An arginine near the end of a helix stands out on the bacterial protein annotated as "Pathogenicity locus", offering a binder both a charged tip and a long stem to lie against. That protein is our target, and the binder is a 117-residue nanobody.

Target sequence: MNTSMQELQTIPGVGKSIARDLLDLGIRHVRDLTGRDPERLYHKLSVLRGMHIDRCVLYTFRCSVYYASRKKHDPALLKWWNWKDDKIGKTGRPSAGATTVQQRQESRPDPMGSPSWKGKS

Starting nanobody: QVQLAESGGGLVQPGGSLRLSCSASGGIFGIFDMGWYRQAPGKQRELVASIFIITGGGTNYADSVKGRFTISRDNVEKRVYLEMNNLKPEDTAVYYCNAFTARGQYWGQGTQVTVSS

Predicted complex (target, then binder):
Amino acid sequence: MNTSMQELQTIPGVGKSIARDLLDLGIRHVRDLTGRDPERLYHKLSVLRGMHIDRCVLYTFRCSVYYASRKKHDPALLKWWNWKDDKIGKTGRPSAGATTVQQRQESRPDPMGSPSWKGKS
Amino acid sequence: QVQLAESGGGLVQPGGSLRLSCSASGGIFGIFDMGWYRQAPGKQRELVASIFIITGGGTNYADSVKGRFTISRDNVEKRVYLEMNNLKPEDTAVYYCNAFTARGQYWGQGTQVTVSS
Repeated sequence: MNTSMQELQTIPGVGKSIARDLLDLGIRHVRDLTGRDPERLYHKLSVLRGMHIDRCVLYTFRCSVYYASRKKHDPALLKWWNWKDDKIGKTGRPSAGATTVQQRQESRPDPMGSPSWKGKS
Repeated sequence: QVQLAESGGGLVQPGGSLRLSCSASGGIFGIFDMGWYRQAPGKQRELVASIFIITGGGTNYADSVKGRFTISRDNVEKRVYLEMNNLKPEDTAVYYCNAFTARGQYWGQGTQVTVSS
């Protein structure tokens, strides 16, 4: 467990809180993320906690799956705020406006700590 | 779900050229990067070339194909291409298209490229 907590925190934007969330979802190693769907992980976490989860956690999950799935990375894509809903629909018809729960999901304090402040863009 | 369709494989003589195409369909999220991987008999699947679709447009190439292969994209048609020039027998493999989205990565079915005298 302590080794898994240390390993998971090597993922950009993953602090102690999100590393514990990943452990509770059954993710113990970075490579366990390679085949996972960040939306399903986020939904499962919401069910597990019985509450709305801040969407920055979803954005961090997207970034984490990307991190695990590639050997070489675009540095911009290692920044969880570039995985926000309005950023991910640009290659086709955007679907970012289809989710109306962003306001509720942001009521939870940032579980990642201070790095989330860089996500204003 | 994103579906990837590959085309353009075939048999070619050493020194020849081929152009692979991959089209993406489905899914509600944009595609962040696309690339080509290959797997020769008895070898592990390896990255050949990738291109970031998001702003920046950077490309990556395996050392063994630099200067001979070019990856490019057509954002209007949601396609990526791999132009393969000066082909060598060691380029013989099944070539797979791969794409990354906010839902994770997707793979095509593969297309055979054979370089033989």

Every structure and effect described here is computed, not measured. Numbering is sequential along each chain, with no antibody scheme applied.

The arginine is target R70. At the start, it forms a salt bridge with binder D33 in CDR1 and hydrogen bonds with N98 and Q105 in CDR3, while binder F100 rests against it. Each step mutates the baseline, meaning the best design so far.

Step 1. How does the F100L variant compare with the baseline in affinity?

Result: It is predicted to fall far short. The phenylalanine ring sits among target V65, Y66, S69, R70 and W83, and with leucine there, no reliable binding arrangement emerges. The smaller side chain probably fills this partly aromatic patch too poorly to anchor the starting design.

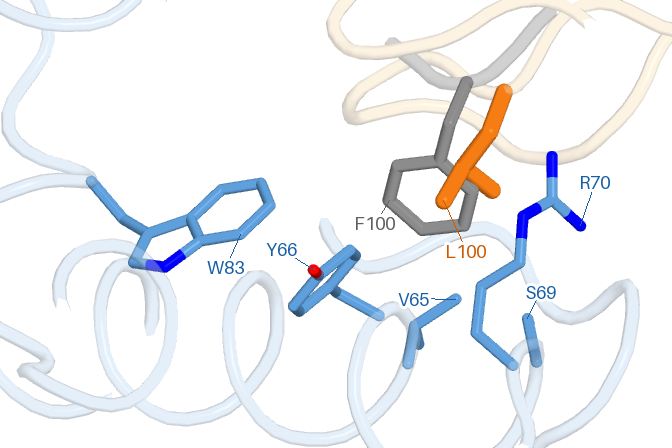
F100L, with the old side chain in gray, the new one in orange, and target V65, Y66, S69, R70 and W83 in blue. Dashes in these pictures mark polar contacts in a single prediction; the text goes by what most predictions agree on, which may be fewer bonds.

Step 2. How do F29E and F100Y together alter the interaction?

Result: The modelled interaction is greatly diminished. Binder F29, in CDR1, has no lasting contact to lose, while tyrosine adds a hydroxyl to the closely surrounded ring at 100. The nanobody's placement becomes uncertain, and either the hydroxyl or the new charge could be responsible.

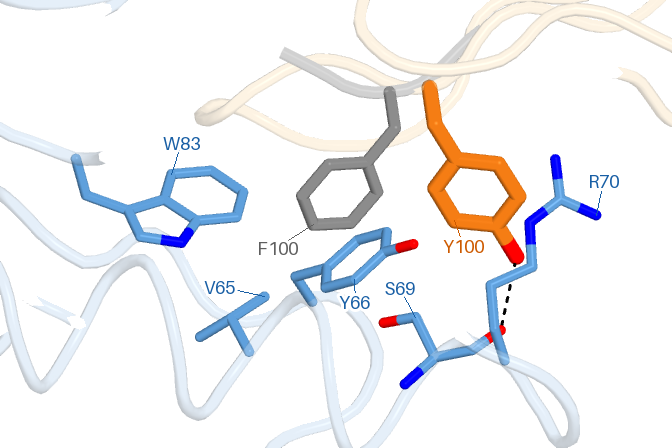
F100Y with target V65, Y66, S69, R70 and W83.

Step 3. After F29L, does the nanobody bind more or less avidly?

Result: More avidly, the prediction suggests. Where phenylalanine makes no steady contact, leucine grazes target G89, and the nanobody shifts position. So light a touch hardly explains the gain, which may owe more to the shift. F29L enters the baseline.

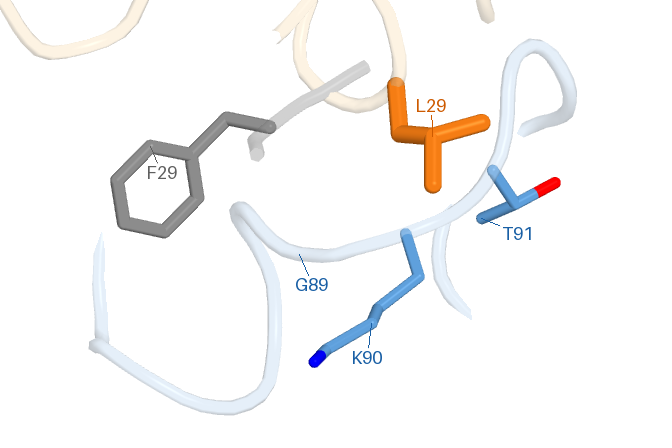
F29L near target G89, K90 and T91, with the old binder laid onto the new pose.

Step 4. What does Q105E do to affinity?

Result: It sharply reduces predicted affinity. The hydrogen bond to target R70 becomes a salt bridge, but binder A102 loses its packing against target I88. Since R70 already pairs with binder D33, another carboxylate may not repay the cost of shedding its water.

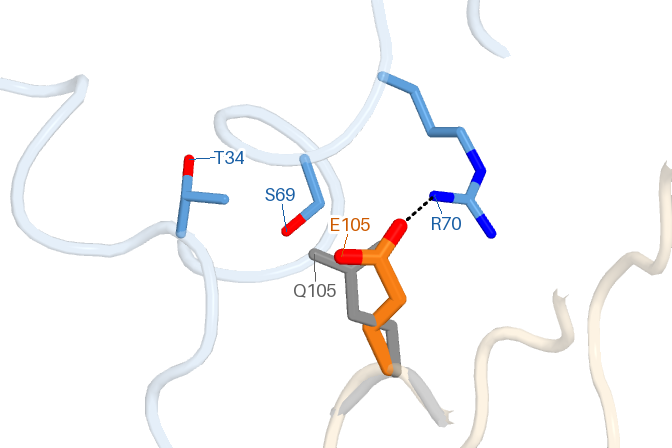
Q105E with target T34, S69 and R70.

Step 5. Is F100Q with R103A an upgrade or a downgrade?

Result: A large predicted downgrade. These CDR3 mutations remove both the ring at 100 and an arginine that lies against target D37 and E39, forming a salt bridge with D37. No convincing complex remains, and the two losses cannot be weighed separately.

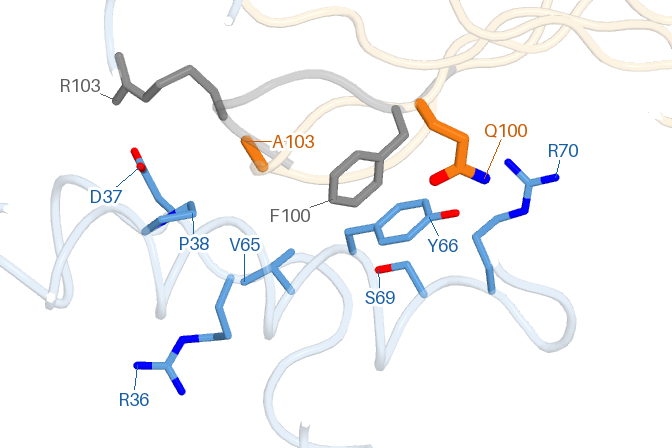
F100Q and R103A with target R36, D37, P38, V65, Y66, S69 and R70.

Step 6. How does a variant with F52N and I54L, both in CDR2, measure up to the baseline?

Result: Its computed affinity falls far below. In the baseline, binder F52 leans on target H73 and D74, while I54 only brushes target G92 and R93. The variant has no dependable placement. Losing the ring is a plausible cause, though this step does not isolate it.

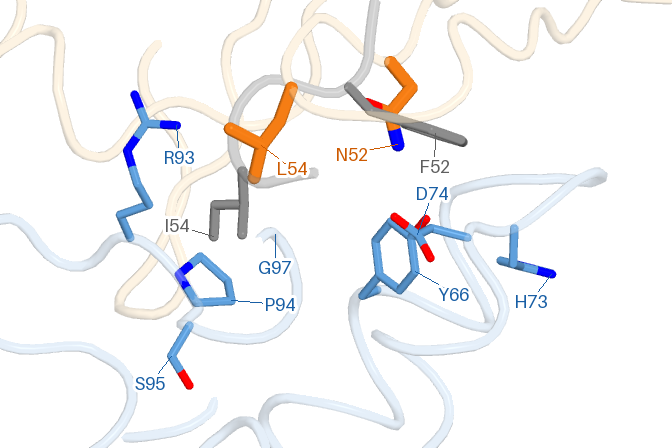
F52N and I54L with target residues including Y66, H73, D74 and R93.

Step 7. What happens to the interaction with A99R and F100Y?

Result: It is predicted to weaken severely. Binder A99 just reaches target R70, so an arginine there could crowd or repel it, but the complex is too uncertain to tell. Both variants containing F100Y fare badly, which casts suspicion on tyrosine without proving the case.

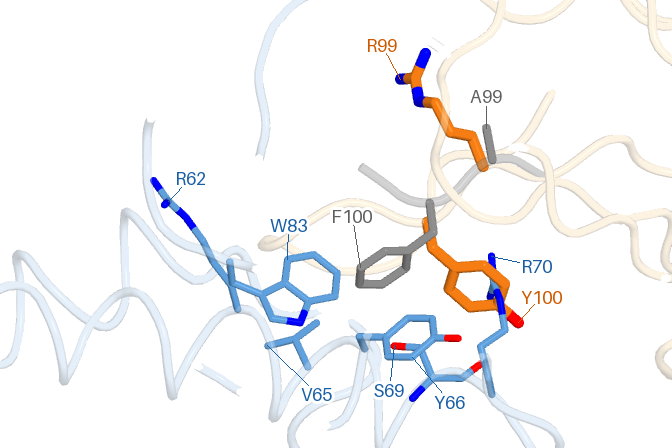
A99R and F100Y with target R62, V65, Y66, S69, R70 and W83, the variant laid onto the earlier design's pose.

Step 8. With I53L and Q105H, is binding tighter or looser?

Result: Much looser, by prediction. Binder I53, in CDR2, only skims target G92, whereas Q105 hydrogen-bonds to target R70. The variant finds no clear way to dock. Histidine may lack glutamine's reach and flexibility, although I53L could also contribute.

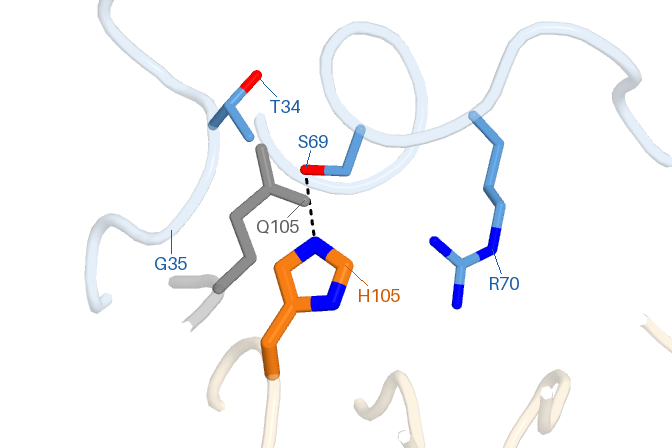
Q105H with target T34, G35, S69 and R70.

Step 9. What effect does L29Q have on affinity?

Result: It leaves predicted affinity about where it is. A faint contact with target G89 gives way to an equally faint one with I88, suggesting that position 29 need not be hydrophobic. The baseline keeps leucine.

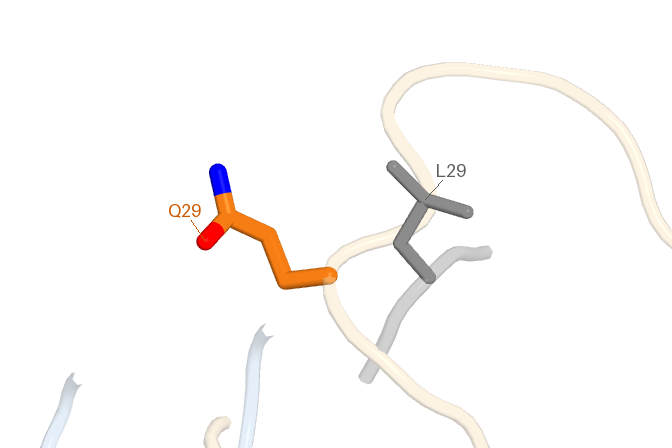
L29Q, with the old binder laid onto the new pose and no target residue close enough to draw.

Step 10. Is F32L a move up or down for binding?

Result: A move down, as modelled. This CDR1 phenylalanine spans target L77, W83 and I88, while leucine reaches only W83. The hydrophobic patch seems to call for the breadth of a ring, and F32 stays.

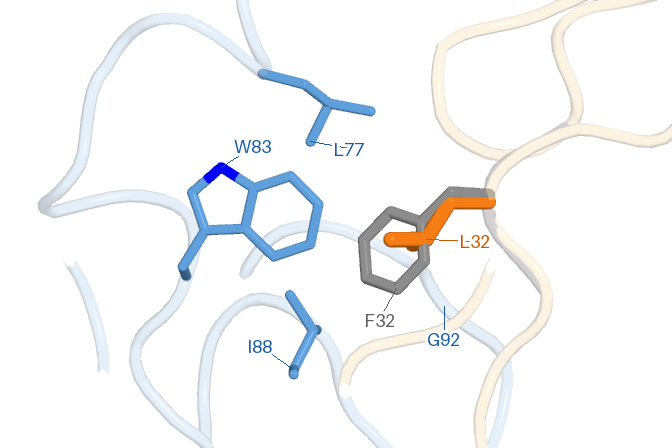
F32L with target L77, W83, I88 and G92.

Step 11. How does the I28T variant compare with the baseline?

Result: It is predicted to outperform it. Isoleucine at this CDR1 position has no consistent partner, whereas threonine lightly touches target K90, and neighboring L29 now settles against target I88. A small polar residue may help the loop sit closer. I28T joins F29L in the baseline.

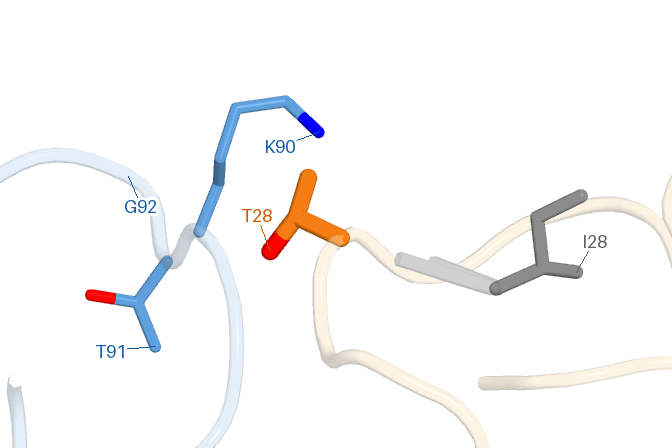
I28T near target K90, T91 and G92, with the old binder laid onto the new pose.

Step 12. How does Q105E alter the interaction on this updated baseline?

Result: The computed interaction is again greatly diminished. Glutamate trades the hydrogen bond for a salt bridge to target R70 and packs against S69. However, the nanobody shifts, separating binder L29 from target I88 and binder T55 from target D74. An attractive local pairing apparently comes at the expense of the wider fit.

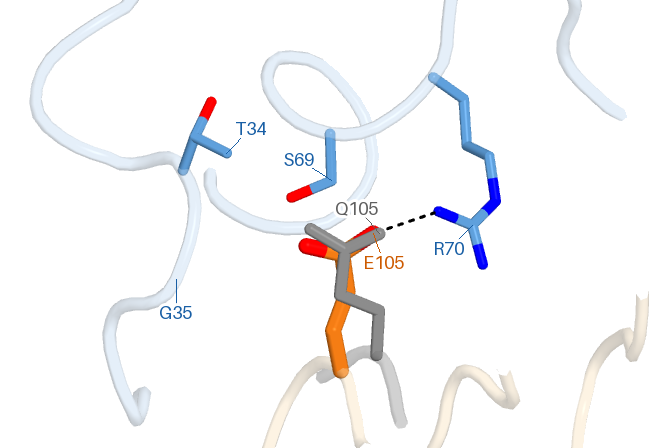
Q105E with target T34, G35, S69 and R70.

Step 13. After G30K and I54H, does the nanobody hold on more or less avidly?

Result: More avidly, according to the prediction. In CDR1, lysine keeps glycine's backbone-to-backbone hydrogen bond with target I88 and adds packing against that residue, plausibly through its long hydrocarbon stem. In CDR2, histidine rests on target L77, where isoleucine has no stable contact in this baseline. Either or both could supply the gain, and both are carried forward.

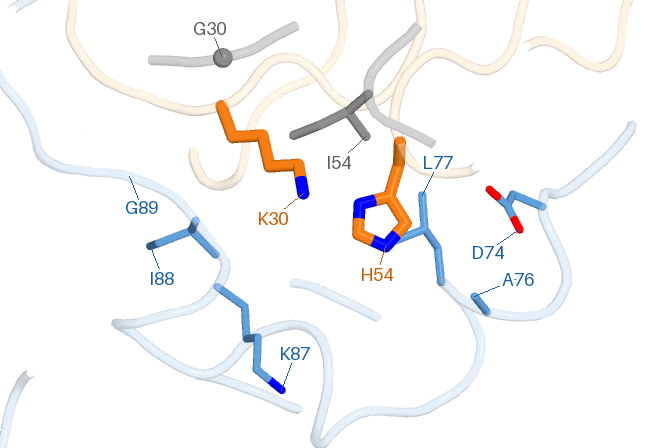
G30K and I54H with target D74, A76, L77, K87, I88 and G89.

Step 14. What does F100L do to affinity in this setting?

Result: Predicted affinity hardly moves. Leucine holds on to target Y66, R70 and W83 but gives up V65 and S69, while binder A102 gains contact with W83. The contrast with step 1 suggests that a better grip through CDR1 and CDR2 makes the ring less critical. The baseline retains F100.

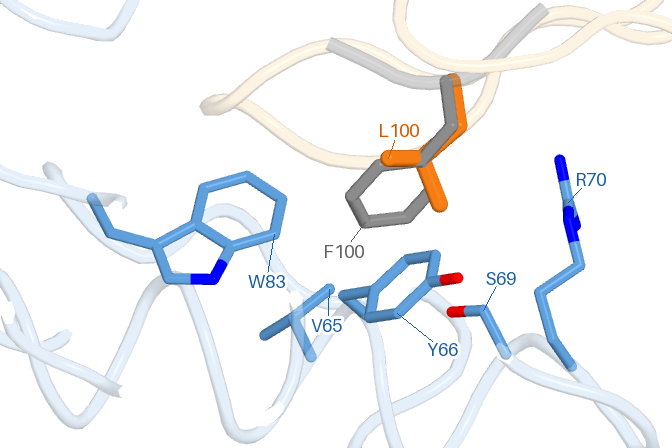
F100L with target V65, Y66, S69, R70 and W83.

Step 15. For binding, is G27W an upgrade or a downgrade?

Result: Neither; it is a predicted sideways move. This CDR1 position makes no sustained contact as either glycine or tryptophan, so the extra bulk seems to have nothing to engage. G27 stays.

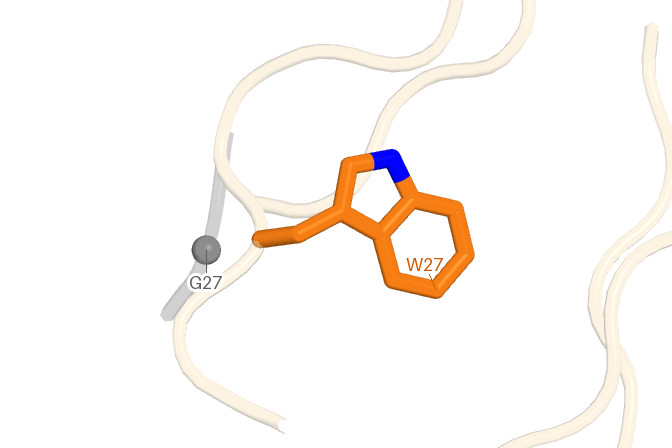
G27W, with the old binder laid onto the new pose and no target residue near enough to show.

Step 16. How does the L29F variant stand against the baseline?

Result: It matches it closely in computed affinity. The restored phenylalanine lies against target I88 and K90, just as leucine does. Leucine's advantage in step 3 thus appears to depend on context, perhaps because the remodelled loop now brings either side chain to the target. L29 stays.

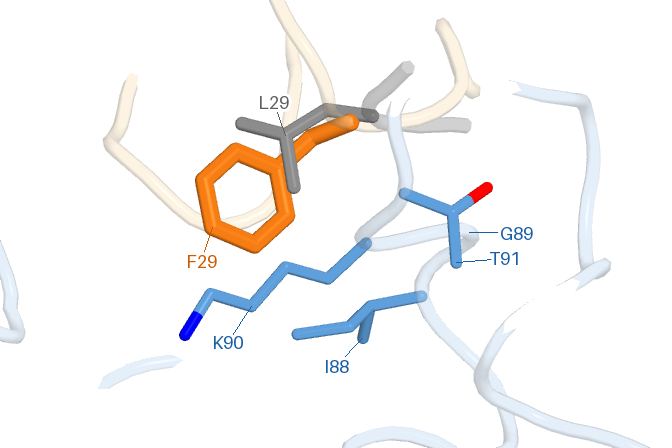
L29F with target I88, G89, K90 and T91.

The best design overall is the one from step 13. It carries I28T, F29L, G30K and I54H, and is predicted to bind far better than the starting nanobody.

Final sequence: QVQLAESGGGLVQPGGSLRLSCSASGGTLKIFDMGWYRQAPGKQRELVASIFIHTGGGTNYADSVKGRFTISRDNVEKRVYLEMNNLKPEDTAVYYCNAFTARGQYWGQGTQVTVSS

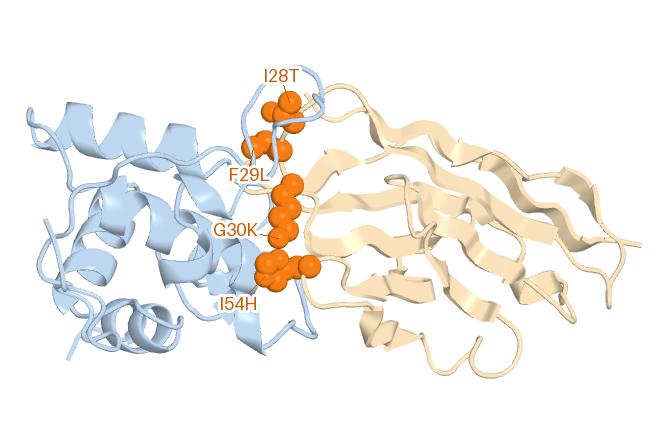
The whole final complex, with the target in pale blue, the binder in pale orange, and the side chains changed by I28T, F29L, G30K and I54H as orange spheres.

What does this target want from a binder? Around target R70, the predictions favor an acid at binder position 33 and neutral amides at 98 and 105. They favor phenylalanine at 32 to cover target L77, W83 and I88, and a hydrophobic side chain at 100, where phenylalanine is the safer choice and leucine is tolerated only in the improved design. Binder F52 against target H73 and D74, and binder R103 against target D37 and E39, also look worth keeping, though neither is tested alone.

The predicted gains come from around this core. In the final model, binder T28 hydrogen-bonds to the backbone of target K90, binder L29 and K30 lie against target I88, and binder H54 reaches target L77. That points to a small polar residue at 28, some freedom at 29, and side chains able to pack at 30 and 54.

The predictions argue against glutamate at 105, leucine at 32 and, less certainly, polar groups at 100, and they offer no reward for bulk at 27. Above all, they favor new contacts that leave the rest of the interface in place.